# Side-chain swaps in a minibinder against a Pradovirus rhodanese domain-containing protein

The binder covered a mostly helical surface near the C-terminal end of its target, a rhodanese domain-containing protein from Pradovirus. Aromatic and aliphatic side chains lay there among glutamates, lysine and arginine. A minibinder of 66 residues met this surface with its first two helices and the loop between them.

Target sequence: MIHDNSAIHDARLSEIAAMLKEQGFKNVGIFKSGSAYYGRENPPDYDIVVRLLNCNLSNWIGLMKDLGWSDCAEDAGCIPIGGDGRTPGYGQVWCSVRKDDVNIIATTEDVWFYREQAATELVRKFASEEGEPLPKEEVIELFRLVRDGKEAG

Starting binder: MTEEEKLLYEALEELYKKFPELREEGYASYIAAGIAIFLARRKGLDEEEIREEFEEVVEEFLEENR

The two are predicted to dock like this:
Amino acid sequence: MIHDNSAIHDARLSEIAAMLKEQGFKNVGIFKSGSAYYGRENPPDYDIVVRLLNCNLSNWIGLMKDLGWSDCAEDAGCIPIGGDGRTPGYGQVWCSVRKDDVNIIATTEDVWFYREQAATELVRKFASEEGEPLPKEEVIELFRLVRDGKEAG
Amino acid sequence: MTEEEKLLYEALEELYKKFPELREEGYASYIAAGIAIFLARRKGLDEEEIREEFEEVVEEFLEENR
Repeated sequence: MIHDNSAIHDARLSEIAAMLKEQGFKNVGIFKSGSAYYGRENPPDYDIVVRLLNCNLSNWIGLMKDLGWSDCAEDAGCIPIGGDGRTPGYGQVWCSVRKDDVNIIATTEDVWFYREQAATELVRKFASEEGEPLPKEEVIELFRLVRDGKEAG
Repeated sequence: MTEEEKLLYEALEELYKKFPELREEGYASYIAAGIAIFLARRKGLDEEEIREEFEEVVEEFLEENR
């Protein structure tokens, strides 16, 4: 069964978009992702992916901590860049902050943002074809293959 | 065309219509290969079967995106 979580997920996205505007961010990319978007029943949180221009991630984390968000390096993991081994020369490309039931995944890299969005849409498409959410292991594999470029070896 | 080949082709078309920036970054071949590998593994195919099952669709798409 694919569950439609869009009412709550869209509300969270709108709140985040409004907060970003209040903080002075312009030309922000933003989309829904995560298990709530993939059709999970009772998702534990609502993932929002954002692309930030003219910002570095350390300053972003500092701003978000001042606004009451938690750096999720311990829980959700800022996946260390180059952890996939296939993206040579890249430093930290994304990070995660959490507050309540929202997880914001932020990046300053356009290519990563579009590949994350592509992988997200593929997971959702394949879950729809199956008629139920994909197993977590398959979601992880798809992101490794499409977002992280694991085939390049 | 099998259901998986149709799904592969549709997924690639949707991605490149929505995200033309990925084409400009030169990653088209590896995205196509990644999707094909993923779909083939769900069918239980081994390496040779992956190549045989998806070869025509992947090669055609990659020629258009070189």

All structures and effects described here came from computation, and none was measured in an experiment. Each candidate was made from the working design, the best so far, and compared with it. Swaps were always in the binder, and every residue numbered above 100 belongs to the target.

## 1. K18R and L39K

The predicted effect of K18R with L39K was negative. Binder K18 had formed a salt bridge with target E121, while L39 had rested against F126. The candidate could not be placed reliably. Arginine kept the charge, so putting lysine beside an aromatic ring was the likelier cost, though neither swap was tried alone.

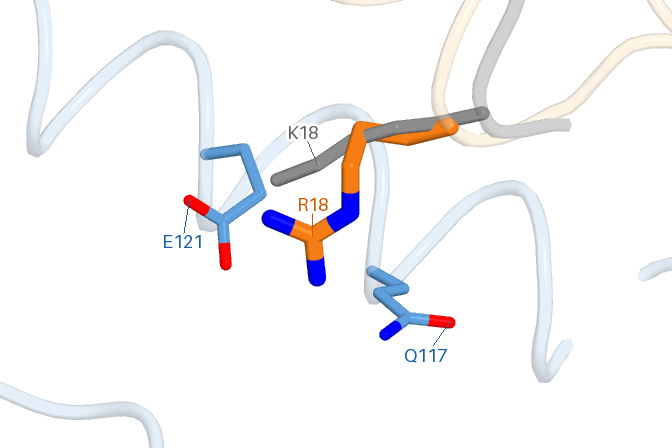
K18R near Q117 and E121, with the old side chain in gray, the new one in orange and target residues in blue. Throughout, dashed lines are the polar contacts of just the one model drawn; some don't hold up in repeat predictions, and the text doesn't count them.

## 2. E10Y and F38G

E10Y with F38G was disfavored by the calculation. E10 had only grazed target K125, but F38 had nestled among F126, E138, E141 and L142. No dependable complex emerged, plausibly because glycine left that space empty and loosened the second helix.

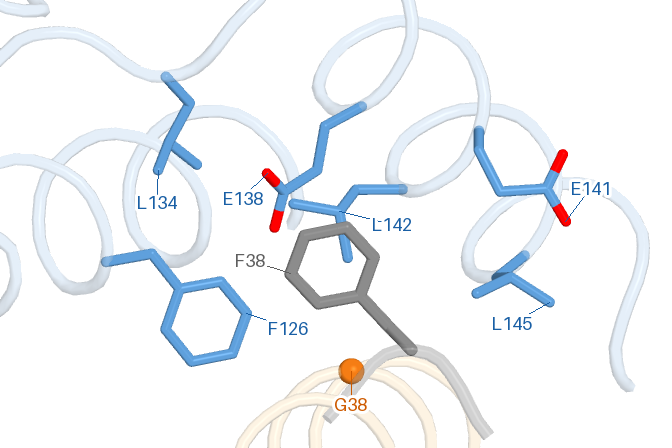
F38G with target F126, L134, E138, E141, L142 and L145.

## 3. E21L

E21L had an essentially neutral predicted effect and was not kept. Leucine leaned on target Y114 as glutamate had, and binder Y27 gained contact with R115. Extra hydrophobicity at this loop position apparently offered little.

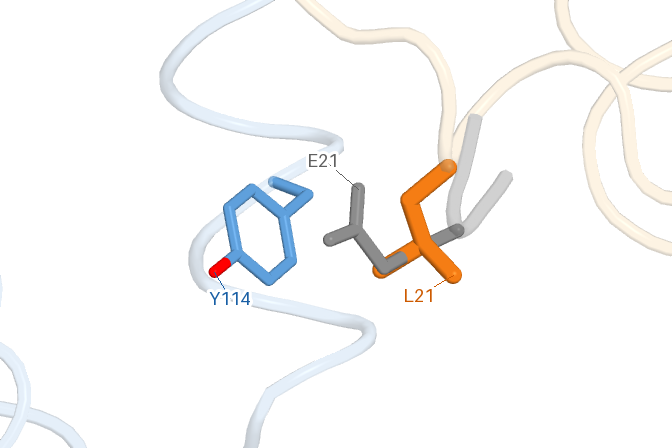
E21L beside target Y114.

## 4. Y30L and R41K

The calculation disfavored Y30L with R41K. Y30 had lain against target R115 and G149, hydrogen bonding to the G149 backbone, and R41 had paired with E141. The new binding geometry was uncertain. Leucine's lack of a polar group or lysine's shorter reach could have contributed.

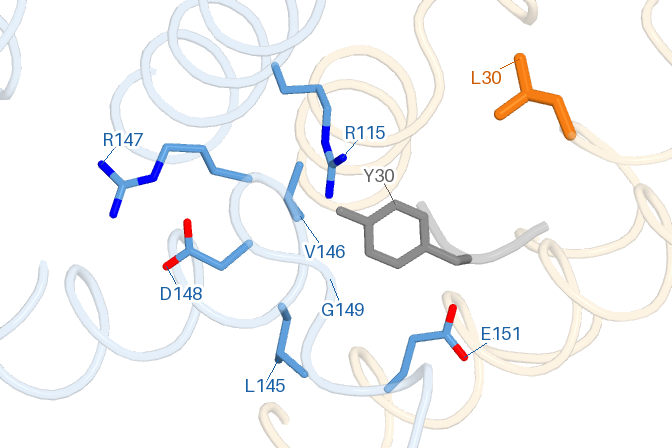
Y30L, overlaid on the earlier pose, near target R115 and residues L145 to G149.

## 5. E14K and L15S

Together, E14K and L15S had a negative predicted effect. E14 had made a salt bridge with target K125, and L15 had covered A118 and L122. The model found no convincing arrangement. Both swaps were plausible causes, one bringing like charges together and the other removing nonpolar bulk.

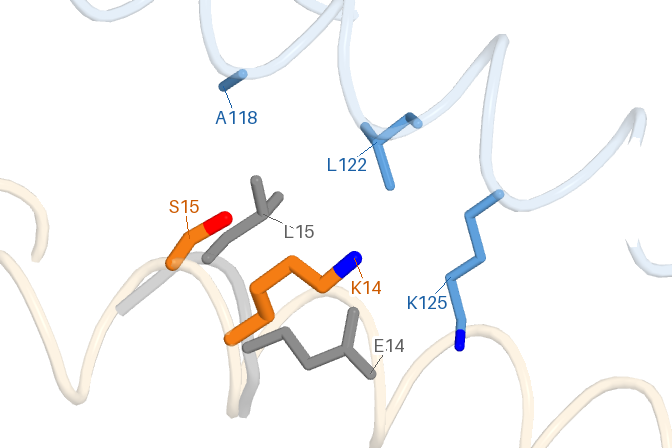
L15S and E14K, superimposed on the earlier pose, with target A118, L122 and K125.

## 6. Y30V and L39R

Y30V with L39R was disfavored, and its placement remained unresolved. Valine could not reproduce the tyrosine's hydrogen bond to target G149, and arginine put a charge where leucine had met F126. Either might have been responsible.

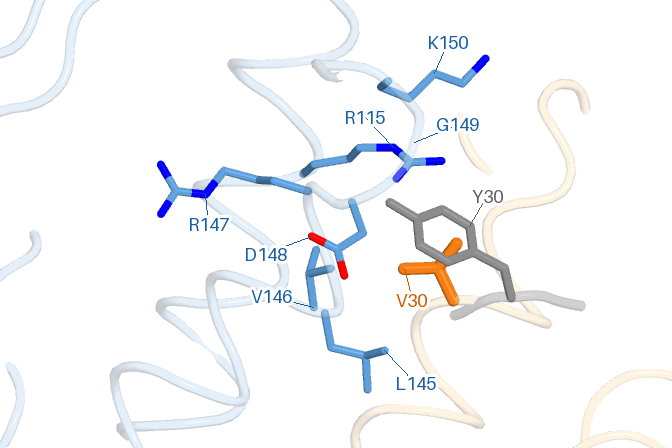
Y30V near target R115 and residues L145 to K150.

## 7. F19K

For F19K alone, the predicted effect was negative. The loop phenylalanine had pressed against target Q117 and E121, whereas the lysine candidate gave no trustworthy pose. Despite the nearby glutamate, this site seemed to need nonpolar packing more than a positive charge.

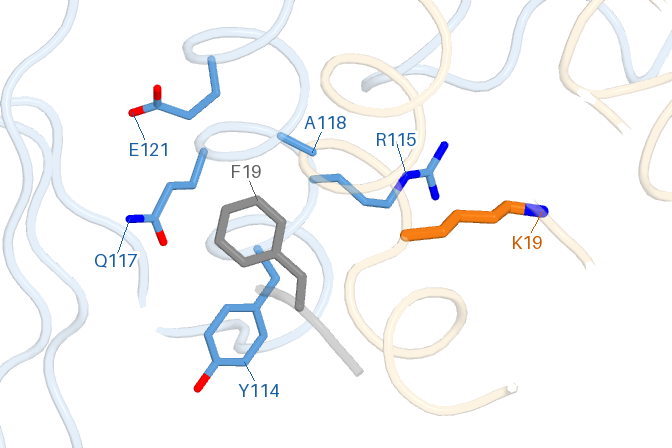
F19K, placed on the earlier pose, with target Y114, R115, Q117, A118 and E121.

## 8. R42Y

The calculation disfavored R42Y. Arginine had bridged target E130 and E138, and with tyrosine the complex was poorly defined. A neutral ring presumably could not replace a positive charge between these carboxylates.

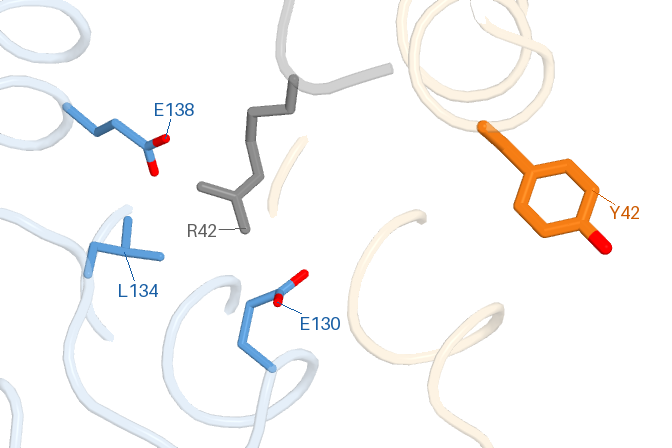
R42Y, overlaid on the earlier pose, beside target E130, L134 and E138.

## 9. L7E and F19S

L7E combined with F19S had a negative predicted effect. L7 had merely brushed target K125, F126 and E129, while F19 had sat against Q117 and E121. With no reliable structure, the cause stayed open: serine may have left a gap, or the new glutamate may have repelled E129.

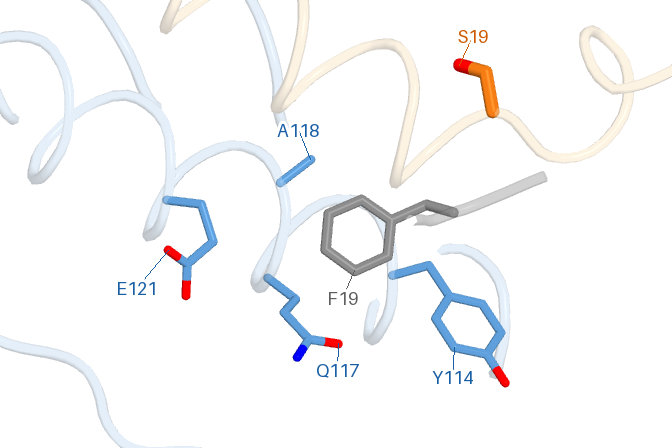
F19S, superimposed on the earlier pose, with target Y114, Q117, A118 and E121.

## 10. F19I

F19I was strongly favored by the calculation and entered the working design. Isoleucine retained contact with target Q117, gave up E121, and reached Y114 and A118. Binder K18 now packed against E121, I37 met E151, and R41 hydrogen bonded to the E151 backbone. The compact, branched side chain probably fitted the target helix better than the ring had.

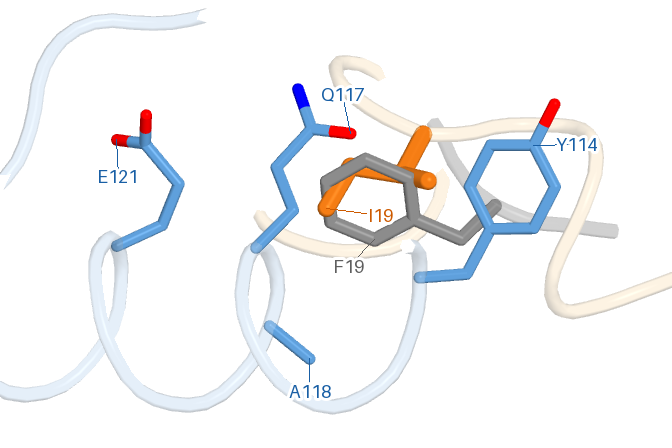
F19I with target Y114, Q117, A118 and E121.

## 11. E14D and Y30H

The predicted effect of E14D with Y30H was large and positive, and both were carried forward. D14 preserved the salt bridge to target K125, with less packing. Tyrosine had hydrogen bonded to the backbone of D148 and G149; histidine instead bonded to R115 and the V146 backbone, still lying against R115. Binder I31 gained A118, although R41 lost its bond to E151. A smaller polar ring may have suited this site, but the credit belonged to the pair.

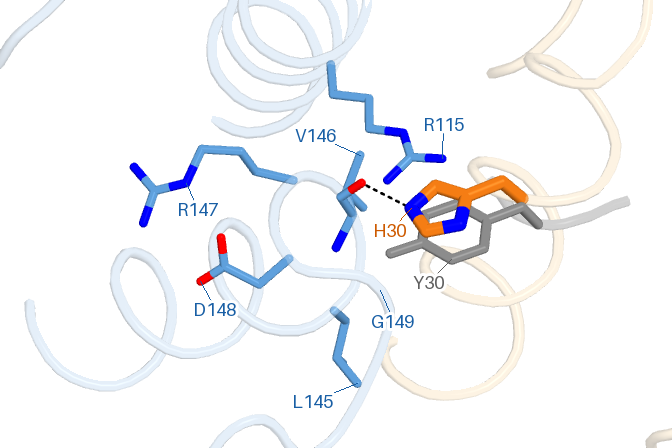
Y30H with target R115 and residues L145 to G149.

## 12. A11V and L22M

A11V with L22M was disfavored. Valine added target L122 to alanine's contact with K125, but binder L15 lost L122. Methionine abandoned the leucine's partner, Y114, and scarcely reached A118. Crowding at position 11 or poorer loop packing could have explained the result.

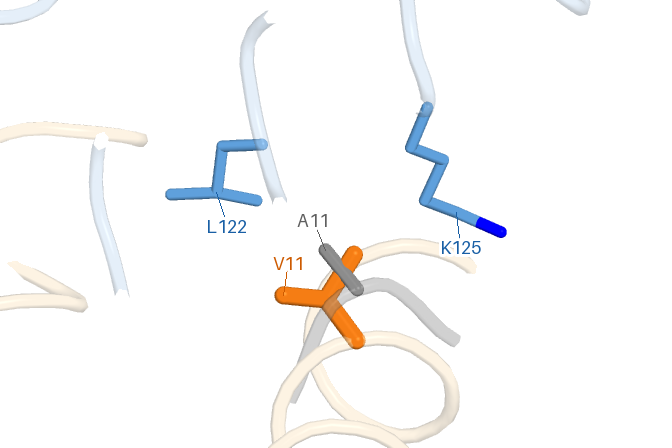
A11V beside target L122 and K125.

## 13. F38I

F38I had a negative predicted effect. Phenylalanine had spanned target F126, E138, E141, L142 and L145; isoleucine held only E138 and L142. Binder I35 picked up F126, but Y27 lost Y114, and H30 lost its R115 packing and V146 hydrogen bond. This broad site apparently needed the larger ring.

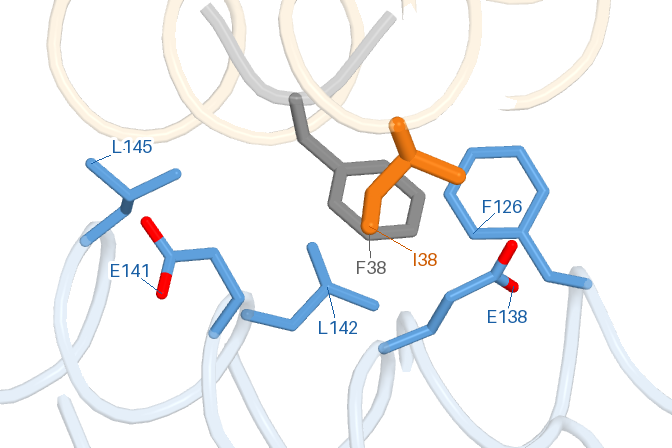
F38I among target F126, E138, E141, L142 and L145.

## 14. I31R

The calculation strongly disfavored I31R. Isoleucine had fitted against target A118 and V146. Arginine kept V146, reached L122 and bonded to the R147 backbone, but brought its charge close to R115. Despite added packing elsewhere, H30 lost its R115 packing and V146 bond, and F38 lost F126. Repulsion and bulk probably outweighed the gains.

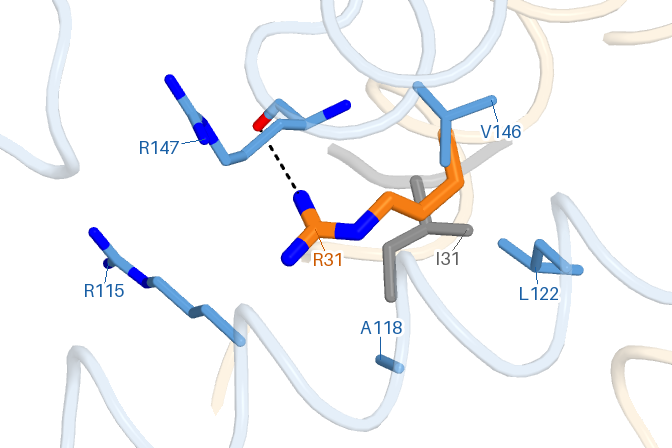
I31R with target R115, A118, L122, V146 and R147.

## 15. I19L and I35W

I19L with I35W had a strongly negative predicted effect. Leucine kept target Q117 but lost Y114 and A118. Tryptophan extended from L122 to F126 and L142, and binder R42 also met F126. The added contacts did not compensate; the loop may have needed isoleucine's shape, or tryptophan may have been too large.

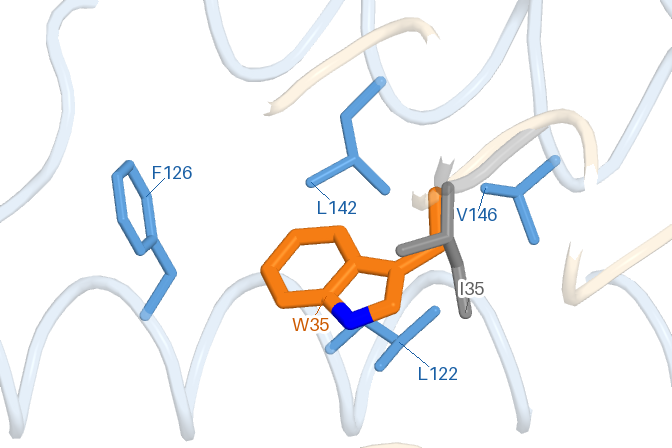
I35W with target L122, F126, L142 and V146.

## 16. E10P and E21D

E10P with E21D was heavily disfavored. Position 10 lost its faint contact with target K125, while aspartate stayed against Y114 and added a hydrogen bond to it. These contacts did not explain the outcome, though proline could have disrupted the first helix.

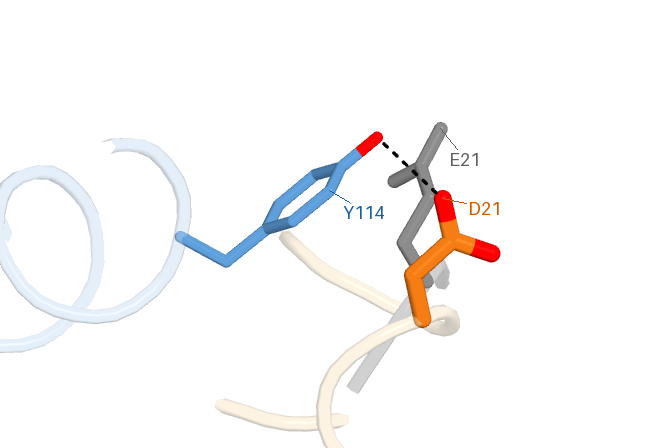
E21D beside target Y114.

## 17. E21Q and L45I

The predicted effect of E21Q with L45I was positive, and both joined the working design. Glutamine rested on target Y114 just as glutamate had, and neither residue at position 45 touched the target consistently. The contacts offered no explanation, and neither swap could be credited alone.

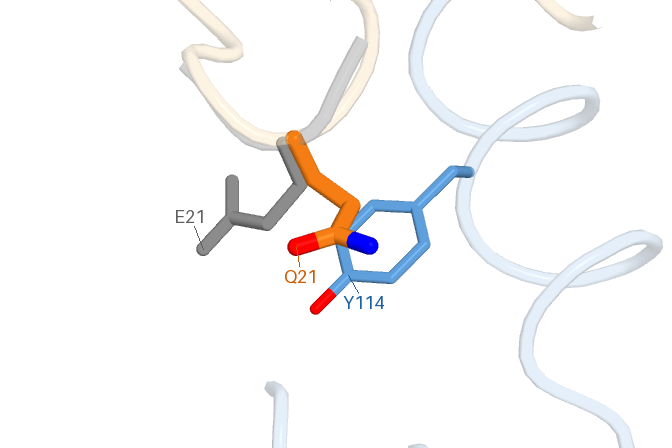
E21Q beside target Y114.

## 18. I31W and R41T

I31W with R41T was strongly disfavored by the calculation. Tryptophan retained target V146 but lost A118. Threonine gave up arginine's salt bridge to E141 and its bond to the E151 backbone, which had reappeared in the working design. Binder Y27 also lost Y114, and H30 its V146 bond. Crowding and lost charge pairing were both plausible costs.

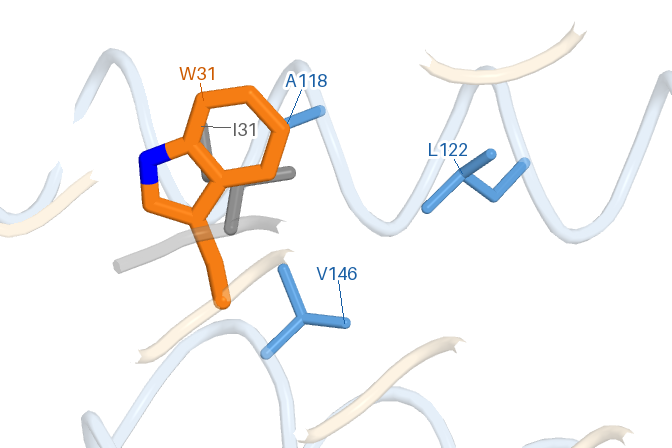
I31W with target A118, L122 and V146.

## 19. L7R and I35V

L7R with I35V produced a large negative predicted effect. Arginine turned a marginal contact with target E129 into a salt bridge, and valine still touched L122. The contacts left the decline unexplained, although valine's smaller volume might have loosened the packing.

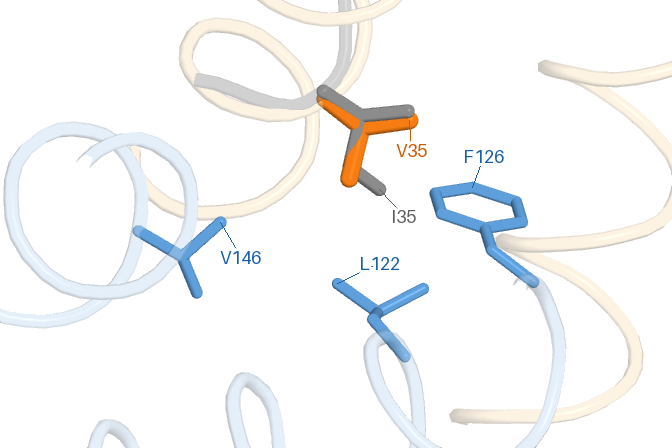
I35V with target L122, F126 and V146.

## The resulting design and what the target wants

The best design was candidate 17, carrying E14D, F19I, E21Q, Y30H and L45I. The calculation favored it by a wide margin over the start and modelled its interface with confidence.

Final binder: MTEEEKLLYEALEDLYKKIPQLREEGYASHIAAGIAIFLARRKGIDEEEIREEFEEVVEEFLEENR

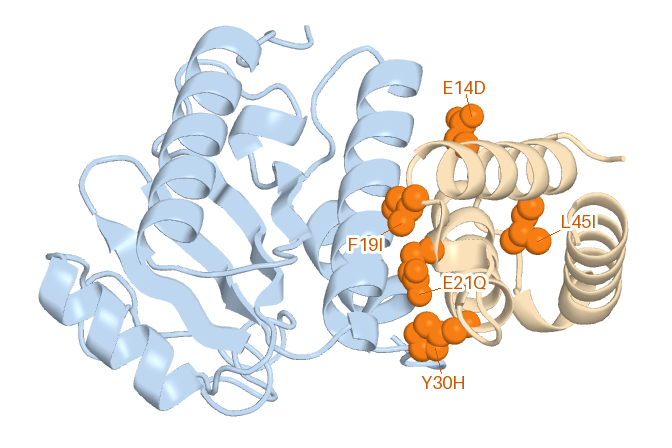
The final complex, with the target in pale blue, the binder in pale orange and changed side chains as orange spheres.

The predictions favored a closely fitted nonpolar core: binder I19 against target Y114, Q117 and A118; I31 against A118 and V146; and the F38 ring against F126, L142 and L145. Single swaps supported these choices most directly. L15 and I35 on target L122, L22 on Y114, and L39 on F126 completed the packing, though they were changed only in pairs.

Around that core, the favored design matched charges: binder D14 to target K125, K18 to E121, R41 to E141 and R42 to E130 and E138. It also placed a small hydrogen-bonding ring, H30, beside target R115 and the V146 backbone.

The predictions argued against positive charge at binder positions 19 and 31, shrinking F38, and removing the charge of R42. Paired swaps also cautioned against tryptophan at 31 or 35, charge at 39, and proline within the first helix.